The target is a DUF2147 domain-containing protein from Aquimarina: MKNILLIISLFVYSVATAQKSTDNFEGNWKMEEGFIVHIDKEEKIFRGTIVKKNKVILENIAFENNQWTATLIKPKDGKKVNCTLLLEGQKLKVIVKKGFVSKTLTWSKQL

The starting binder is a nanobody: DVQLQASGGGSVQAGGSLRLSCVASQNVSSFKTVGWYRQVPGSQRERVALISGTVIIYAGSVEGRFTISRDNAKNSIYLQMNNLKPEDSAVYYCRAKKSGEYWGQGTQVTVSS

Here is the predicted structure of the unmutated complex.
Amino acid sequence: MKNILLIISLFVYSVATAQKSTDNFEGNWKMEEGFIVHIDKEEKIFRGTIVKKNKVILENIAFENNQWTATLIKPKDGKKVNCTLLLEGQKLKVIVKKGFVSKTLTWSKQL
Amino acid sequence: DVQLQASGGGSVQAGGSLRLSCVASQNVSSFKTVGWYRQVPGSQRERVALISGTVIIYAGSVEGRFTISRDNAKNSIYLQMNNLKPEDSAVYYCRAKKSGEYWGQGTQVTVSS
Repeated sequence: MKNILLIISLFVYSVATAQKSTDNFEGNWKMEEGFIVHIDKEEKIFRGTIVKKNKVILENIAFENNQWTATLIKPKDGKKVNCTLLLEGQKLKVIVKKGFVSKTLTWSKQL
Repeated sequence: DVQLQASGGGSVQAGGSLRLSCVASQNVSSFKTVGWYRQVPGSQRERVALISGTVIIYAGSVEGRFTISRDNAKNSIYLQMNNLKPEDSAVYYCRAKKSGEYWGQGTQVTVSS
């Protein structure tokens, strides 16, 4: 009957820090494959476009439940997958989860 | 505050050319991103062309026909529009961005068949 409060306190400390609604994804980002993605914020809405093909690759970018969620449109087959965006300095992490497996794409900030 | 003055619109026959100009109140090289957008009444504004750093992007419908450029000596952003089509008829707006986002007042382009 005792120590339930202690267990709850320890679990709170294990929760990762949520992303911020003020995160700014704007810029030119190099994919691992070498393509450039331009992310622009037009009237407070982010959208990502592959420069060379002028194709949308990131859409539905929204801040929900302390996370940046988005739709990634795979360049090779056009399939849409849900992802999370995480900004870490000069790196943009695009985190795709399918079931219990996750894959992280890392895009590097360009000039 | 930054002011953008757009000009060069007008009426032209299909297949014709126009050159849009946008003069900035600040040095145009100070903006990371510059672009041209267009809007037909009742529709959302559409990106036509953009320069950001070394990156240049065109809408698919204008690629090969339109050319965006900037001229630091004239403090201006241009859109050269060749082989114009009736569907290119719209109000064209220049845009410039650094920390803030700035828009020109628009210039009407009308292409008749």

The site lies mainly on target strands carrying Asn28, His38, Asp40, Glu42, Thr49 and Asn54, with Val51 in a helix and Glu26 and Glu43 in loops. Numbering is sequential along each chain, without an antibody scheme. All structures and binding outcomes here come from modelled complexes, not measurements. Every replacement is made in the binder, and each mutant is compared with the parent sequence, the best design so far, which changes only when beaten.

Problem: A mutant has threonine in place of Ser52, a CDR2 residue that forms a backbone hydrogen bond with target Asn28. Is it predicted to bind more strongly or more weakly than the parent sequence?

Solution: Far more weakly, and the model cannot place it with confidence. Threonine's extra methyl group may crowd a tight spot.

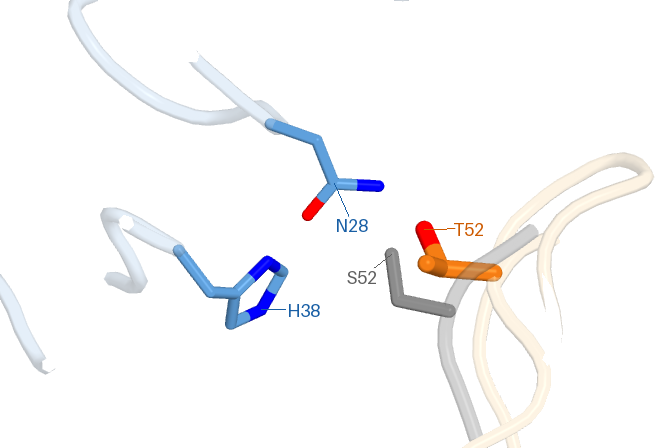
Threonine (orange) in place of Ser52 (gray), with target Asn28 and His38 (blue). The close-ups each come from a single predicted structure, whose polar contacts are dashed; a bond that most other predictions lack is treated as absent in the text.

Problem: Now take glutamine in place of Ser52 and tryptophan in place of Arg95. This CDR3 arginine forms a salt bridge with target Asp40 and a hydrogen bond to the backbone of target Lys41. Should we expect worse binding?

Solution: Yes, far worse, with no reliable pose. Crowding at 52 or the lost charge at 95 could be responsible.

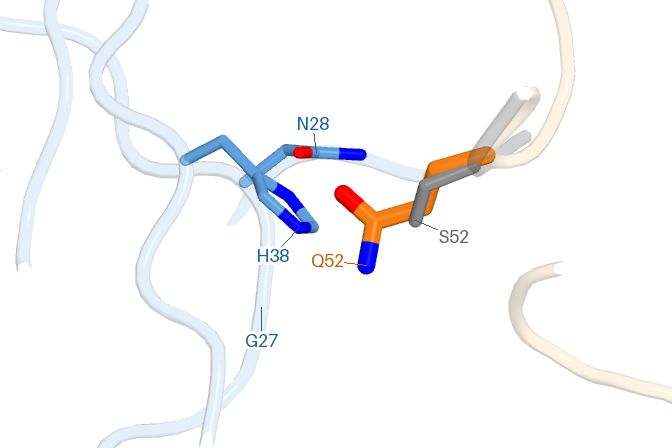
Glutamine in place of Ser52, laid onto the parent's pose, with target Gly27, Asn28 and His38.

Problem: Glu101 in CDR3 only grazes target Lys41, Glu42 and Glu43. Is serine in place of Glu101 a help, a hindrance or neither for predicted binding?

Solution: A hindrance, and the pose becomes uncertain. Such faint contacts do not explain the loss.

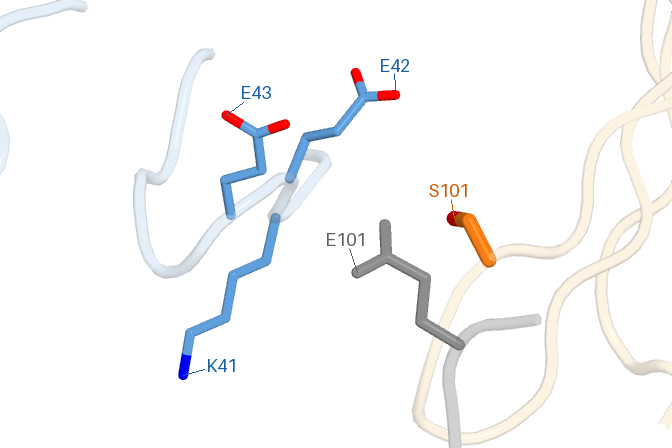
Serine in place of Glu101, with target Lys41, Glu42 and Glu43.

Problem: Val55 in CDR2 rests against target Asn28 and Val51. With leucine in place of Val55 and histidine in place of Arg95, the partner of target Asp40, is modelled binding stronger or weaker?

Solution: Weaker, without a dependable pose. Histidine is shorter than arginine and mostly uncharged, so it probably loses the salt bridge, though leucine may share the blame.

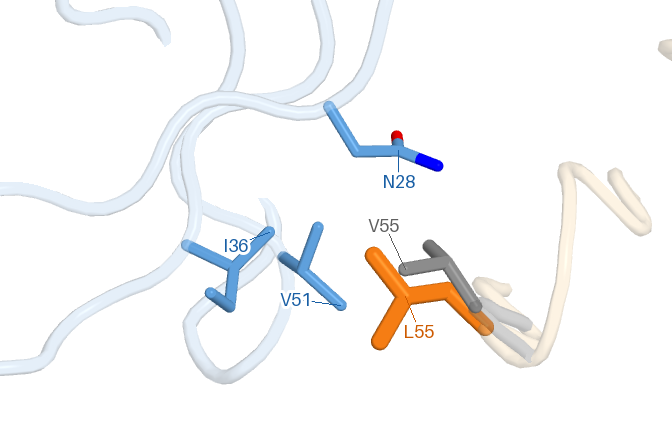
Leucine in place of Val55, laid onto the parent's pose, with target Asn28, Ile36 and Val51.

Problem: Leu50 in CDR2 lies against target His38. Should phenylalanine in place of Leu50 worsen predicted binding?

Solution: Yes, and no clear pose emerges. Aromatic rings can stack with histidine, but this space may be too narrow for one.

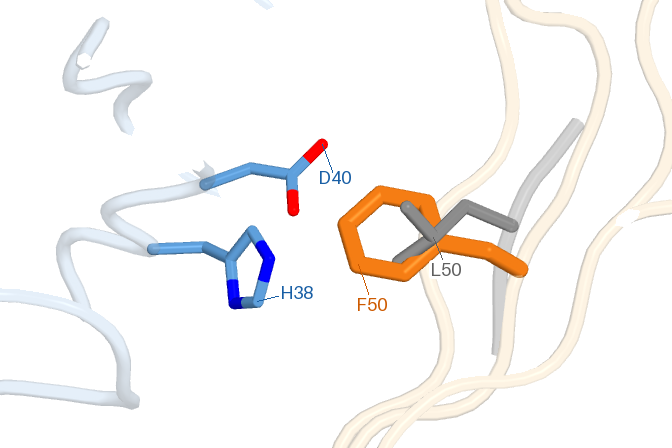
Phenylalanine in place of Leu50, with target His38 and Asp40.

Problem: Consider threonine in place of Leu50, leucine in place of Ile57 and lysine in place of Arg95. Leu50 touches target His38, Ile57 in CDR2 covers target His38, Val51 and Asn54, and Arg95 pairs with target Asp40. Does the set help or hinder predicted binding?

Solution: It hinders greatly, leaving the pose unresolved. Threonine offers less nonpolar surface, and lysine lacks arginine's broad hydrogen-bonding tip, but no single cause can be isolated.

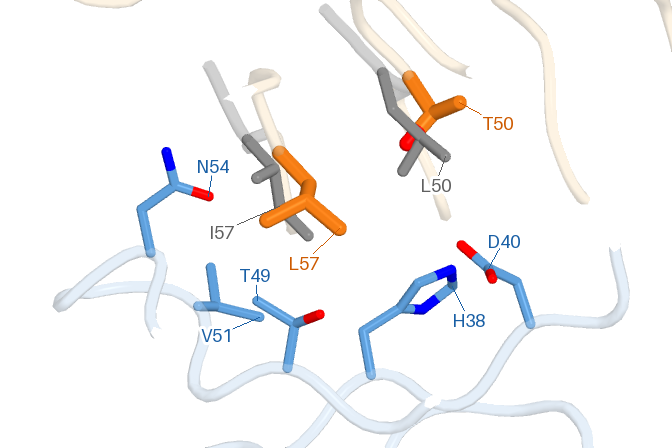
Leucine in place of Ile57 and threonine in place of Leu50, with target His38, Asp40, Thr49, Val51 and Asn54.

Problem: Val34 in CDR1 has no lasting contact with the target. Does methionine in place of Val34 give a stronger or weaker predicted binder?

Solution: Neither, so the parent sequence stays. Methionine also makes no steady contact. Binder Lys97 loses its salt bridge with target Asp40, apparently at little cost.

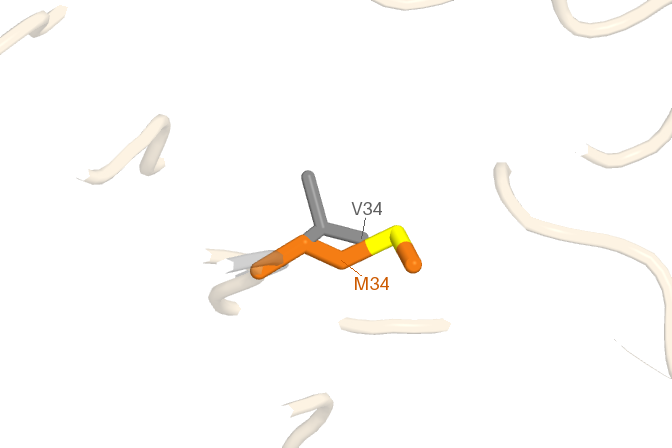
Methionine in place of Val34, with no target residue close enough to draw.

Problem: Ser99 in CDR3 also lacks a steady target contact. Should we expect worse binding with tyrosine in place of Ser99?

Solution: No, about the same, and it is not kept. The ring finds no partner. Binder Arg47 no longer sits near the like charge of target Arg47, but this brings no evident benefit.

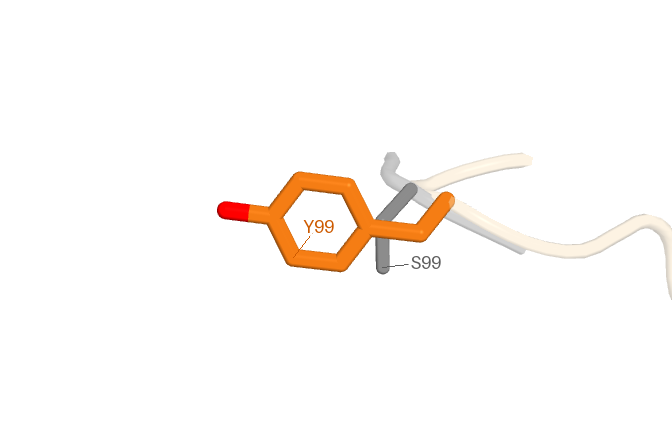
Tyrosine in place of Ser99, with no target residue close enough to draw.

Problem: Val55 touches target Asn28 and Val51. What is your verdict on tyrosine in place of Val55 for predicted binding: help, hindrance or neither?

Solution: A help, and this mutant becomes the parent sequence. Tyrosine keeps those contacts and reaches target Ile36 and Gln110, so its ring probably covers surface that valine leaves bare. Binder Arg47 also gains a salt bridge with target Glu42.

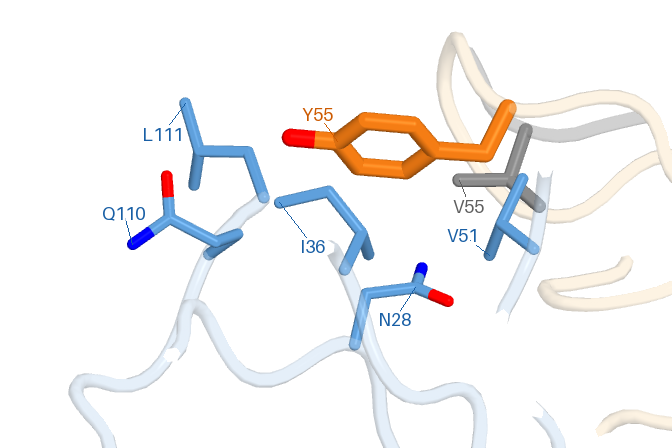
Tyrosine in place of Val55, with target Asn28, Ile36, Val51, Gln110 and Leu111.

Problem: Tyr55 now spans target Asn28, Ile36, Val51 and Gln110. Is a mutant with isoleucine in place of Tyr55 predicted to be stronger or weaker?

Solution: Weaker. Isoleucine touches only target Asn28 and Val51, as valine does, suggesting that reach matters here beyond simple hydrophobicity.

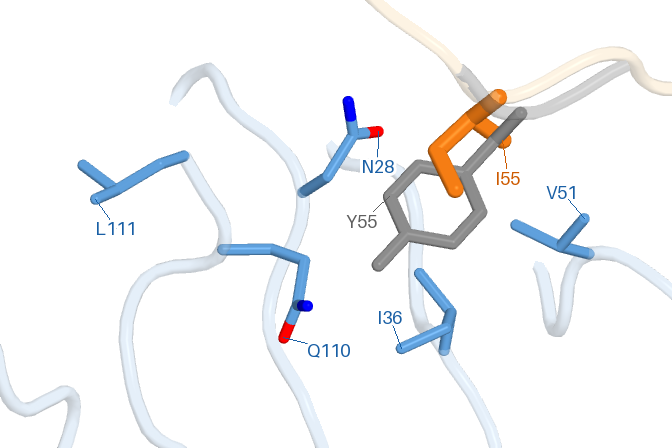
Isoleucine in place of Tyr55, with target Asn28, Ile36, Val51, Gln110 and Leu111.

Problem: Take methionine in place of Leu50, valine in place of Ser52 and threonine in place of Ile57. Leu50 and Ile57 meet target His38, Ile57 also meets target Val51 and Asn54, and Ser52 now hydrogen-bonds to target Asn28 through both backbone and side chain. Should predicted binding suffer?

Solution: Yes, severely, and the model settles on no pose. Valine lacks serine's hydroxyl and is branched like the threonine tried there, though the other replacements may also disturb packing.

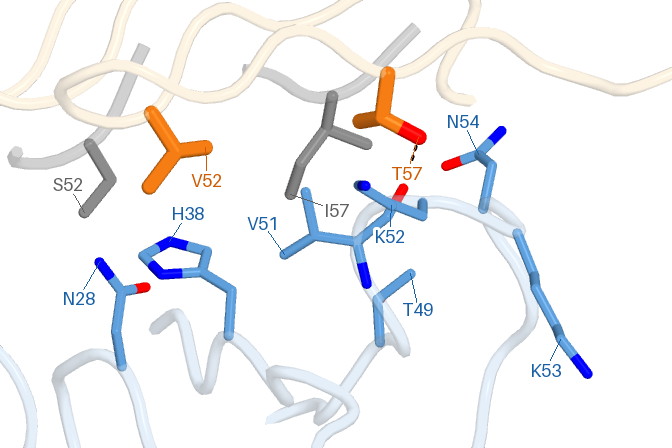
Threonine in place of Ile57 and valine in place of Ser52, with target residues including Asn28, His38, Val51 and Asn54.

Problem: Gly53 in CDR2 just brushes target Asn28. Does histidine in place of Gly53 help or hinder modelled binding?

Solution: It hinders greatly, and the placement is unreliable. The contacts give no explanation, but the loop may need glycine's small size or backbone freedom.

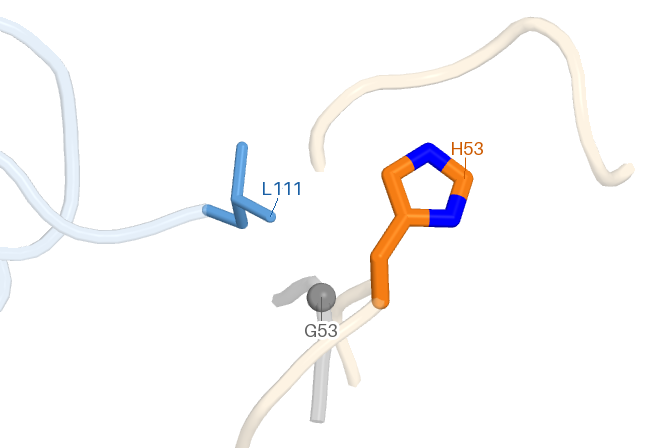
Histidine in place of Gly53, laid onto the parent's pose, with target Leu111.

Problem: In CDR2, Thr54 skims target Leu111, while Tyr55 covers target Asn28, Ile36, Val51 and Gln110. With phenylalanine in place of Thr54 and arginine in place of Tyr55, is predicted binding stronger or weaker?

Solution: Far weaker, with no trustworthy pose. A charge may suit this partly nonpolar patch poorly, or the ring at 54 may distort the loop.

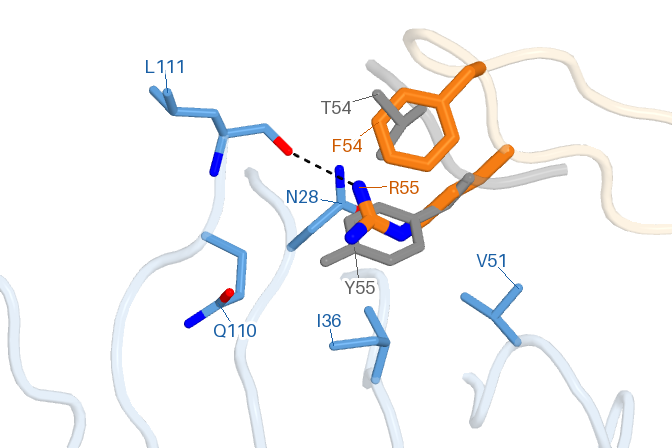
Arginine in place of Tyr55 and phenylalanine in place of Thr54, with target Asn28, Ile36, Val51, Gln110 and Leu111.

Problem: A mutant has valine in place of Ile56, isoleucine in place of Tyr58 and asparagine in place of Lys97. In CDR2, Ile56 grazes target Val51, and Tyr58 forms a backbone hydrogen bond with target Asn54. Lys97 in CDR3 makes salt bridges with target Glu26 and Asp40 and bonds to the target's Lys41 backbone. Should we expect worse binding?

Solution: No, better, and all three replacements enter the parent sequence. Asn97 hydrogen-bonds to target Glu26 and Asp40, while Val56 and Ile58 only brush target Val51 and Asn54, respectively. Binder Glu101 now rests on target Glu42, and binder Trp103 on target Glu43. The fit may be closer, but no one replacement can claim the credit.

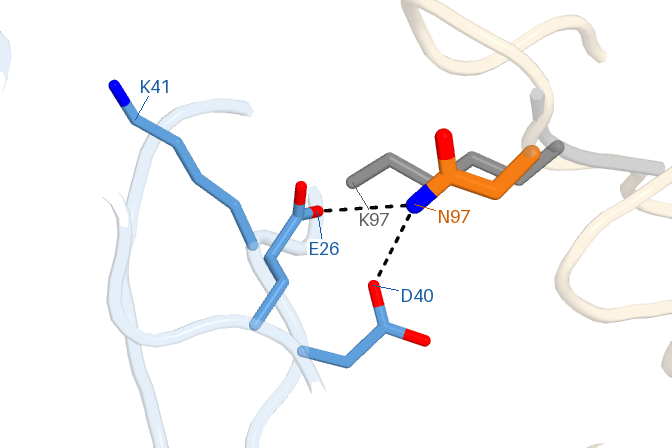
Asparagine in place of Lys97, with target Glu26, Asp40 and Lys41.

Problem: Arg95 still engages target Asp40 and the Lys41 backbone. Is serine in place of Arg95 a help or a hindrance to predicted binding?

Solution: A large hindrance, and the pose is lost. This replacement isolates position 95, where serine presumably lacks both the reach and the charge to hold the aspartate.

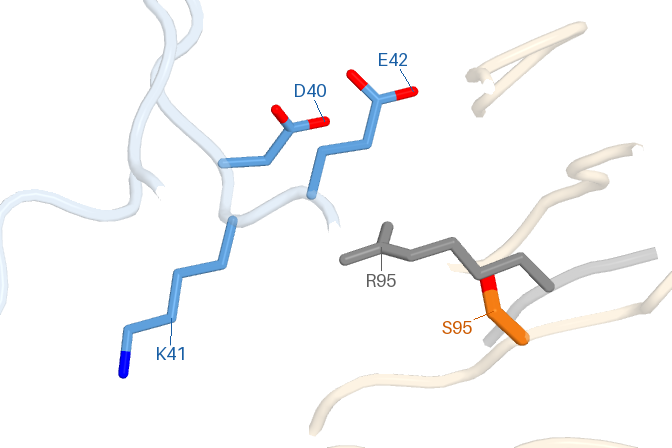
Serine in place of Arg95, with target Asp40, Lys41 and Glu42.

Problem: Lys32 in CDR1 hardly reaches target Glu26. Does phenylalanine in place of Lys32 make a stronger or weaker predicted binder?

Solution: A stronger one, which becomes the parent sequence. The ring lies across target Glu26, Gly27, His38 and Asp40, and the glycine probably leaves room for it. Binder Thr33 gains a hydrogen bond to target Asp40, Ile57 meets target Thr49, and Ile58 restores the backbone bond with target Asn54.

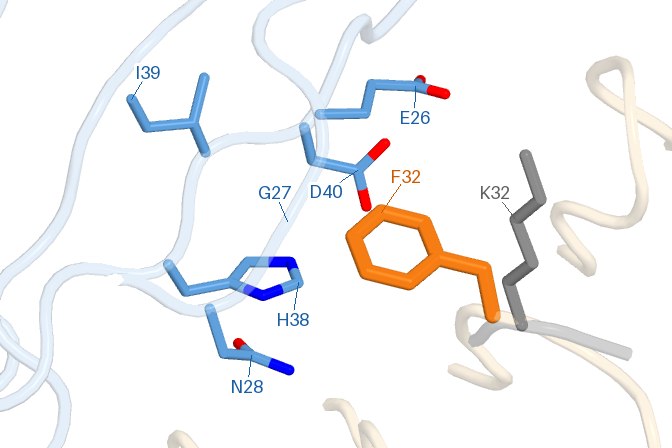
Phenylalanine in place of Lys32, with target residues including Glu26, Gly27, His38 and Asp40.

Problem: Thr33 in CDR1 hydrogen-bonds to target Asp40, and Ile57 touches target His38, Thr49 and Val51. Should serine in place of Thr33 and leucine in place of Ile57 worsen predicted binding?

Solution: No, it improves, and both are kept. Serine preserves the hydrogen bond, and leucine adds target Asn54 to its contacts, although binder Glu101 loses some packing against target Glu43. Either replacement could explain the gain. Leucine's earlier poor showing at 57 may reflect its companions at 50 and 95.

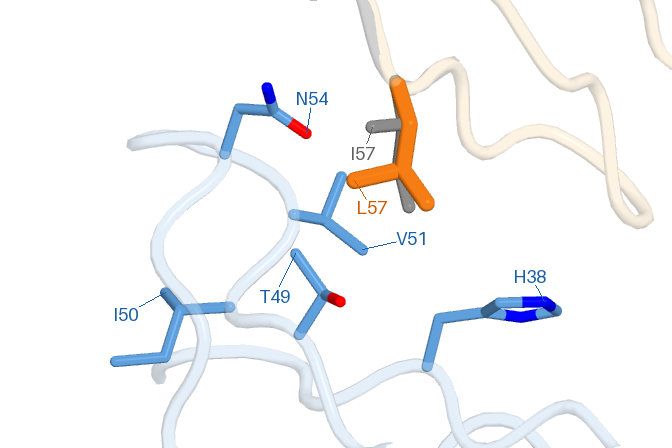
Leucine in place of Ile57, with target His38, Thr49, Ile50, Val51 and Asn54.

This last mutant is the best overall, with a confidently modelled interface and far better predicted binding than the starting design: DVQLQASGGGSVQAGGSLRLSCVASQNVSSFFSVGWYRQVPGSQRERVALISGTYVLIAGSVEGRFTISRDNAKNSIYLQMNNLKPEDSAVYYCRANKSGEYWGQGTQVTVSS

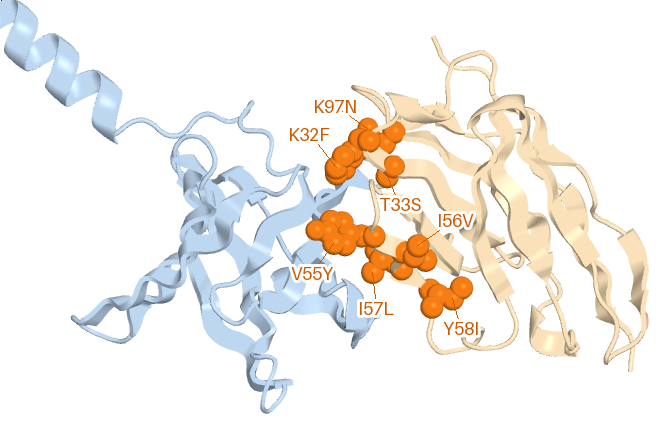
The final complex, with the target pale blue, the binder pale orange and side chains that differ from the start as orange spheres.

For this target, the predictions favor polar partners for its acidic residues. Binder Arg95 holds target Asp40, supported by hydrogen bonds from Ser33 and Asn97, and Asn97 also meets target Glu26. Framework Tyr37 and Arg47 of the binder engage target Glu42, with binder Glu101 and Trp103 alongside at target Glu43.

They also favor aromatic rings at binder positions 32, over target Gly27 and His38, and 55, over target Asn28, Ile36 and Val51. Aliphatic side chains suit binder positions 50 and 57, with leucine at each against target His38, while small Ser52 bonds to target Asn28.

The predictions argue against enlarging binder Ser52 or Gly53, putting a ring at 50, shrinking Tyr55 or Glu101, and giving up Arg95. Added bulk at 34 or 99, out of the target's reach, brings no predicted gain.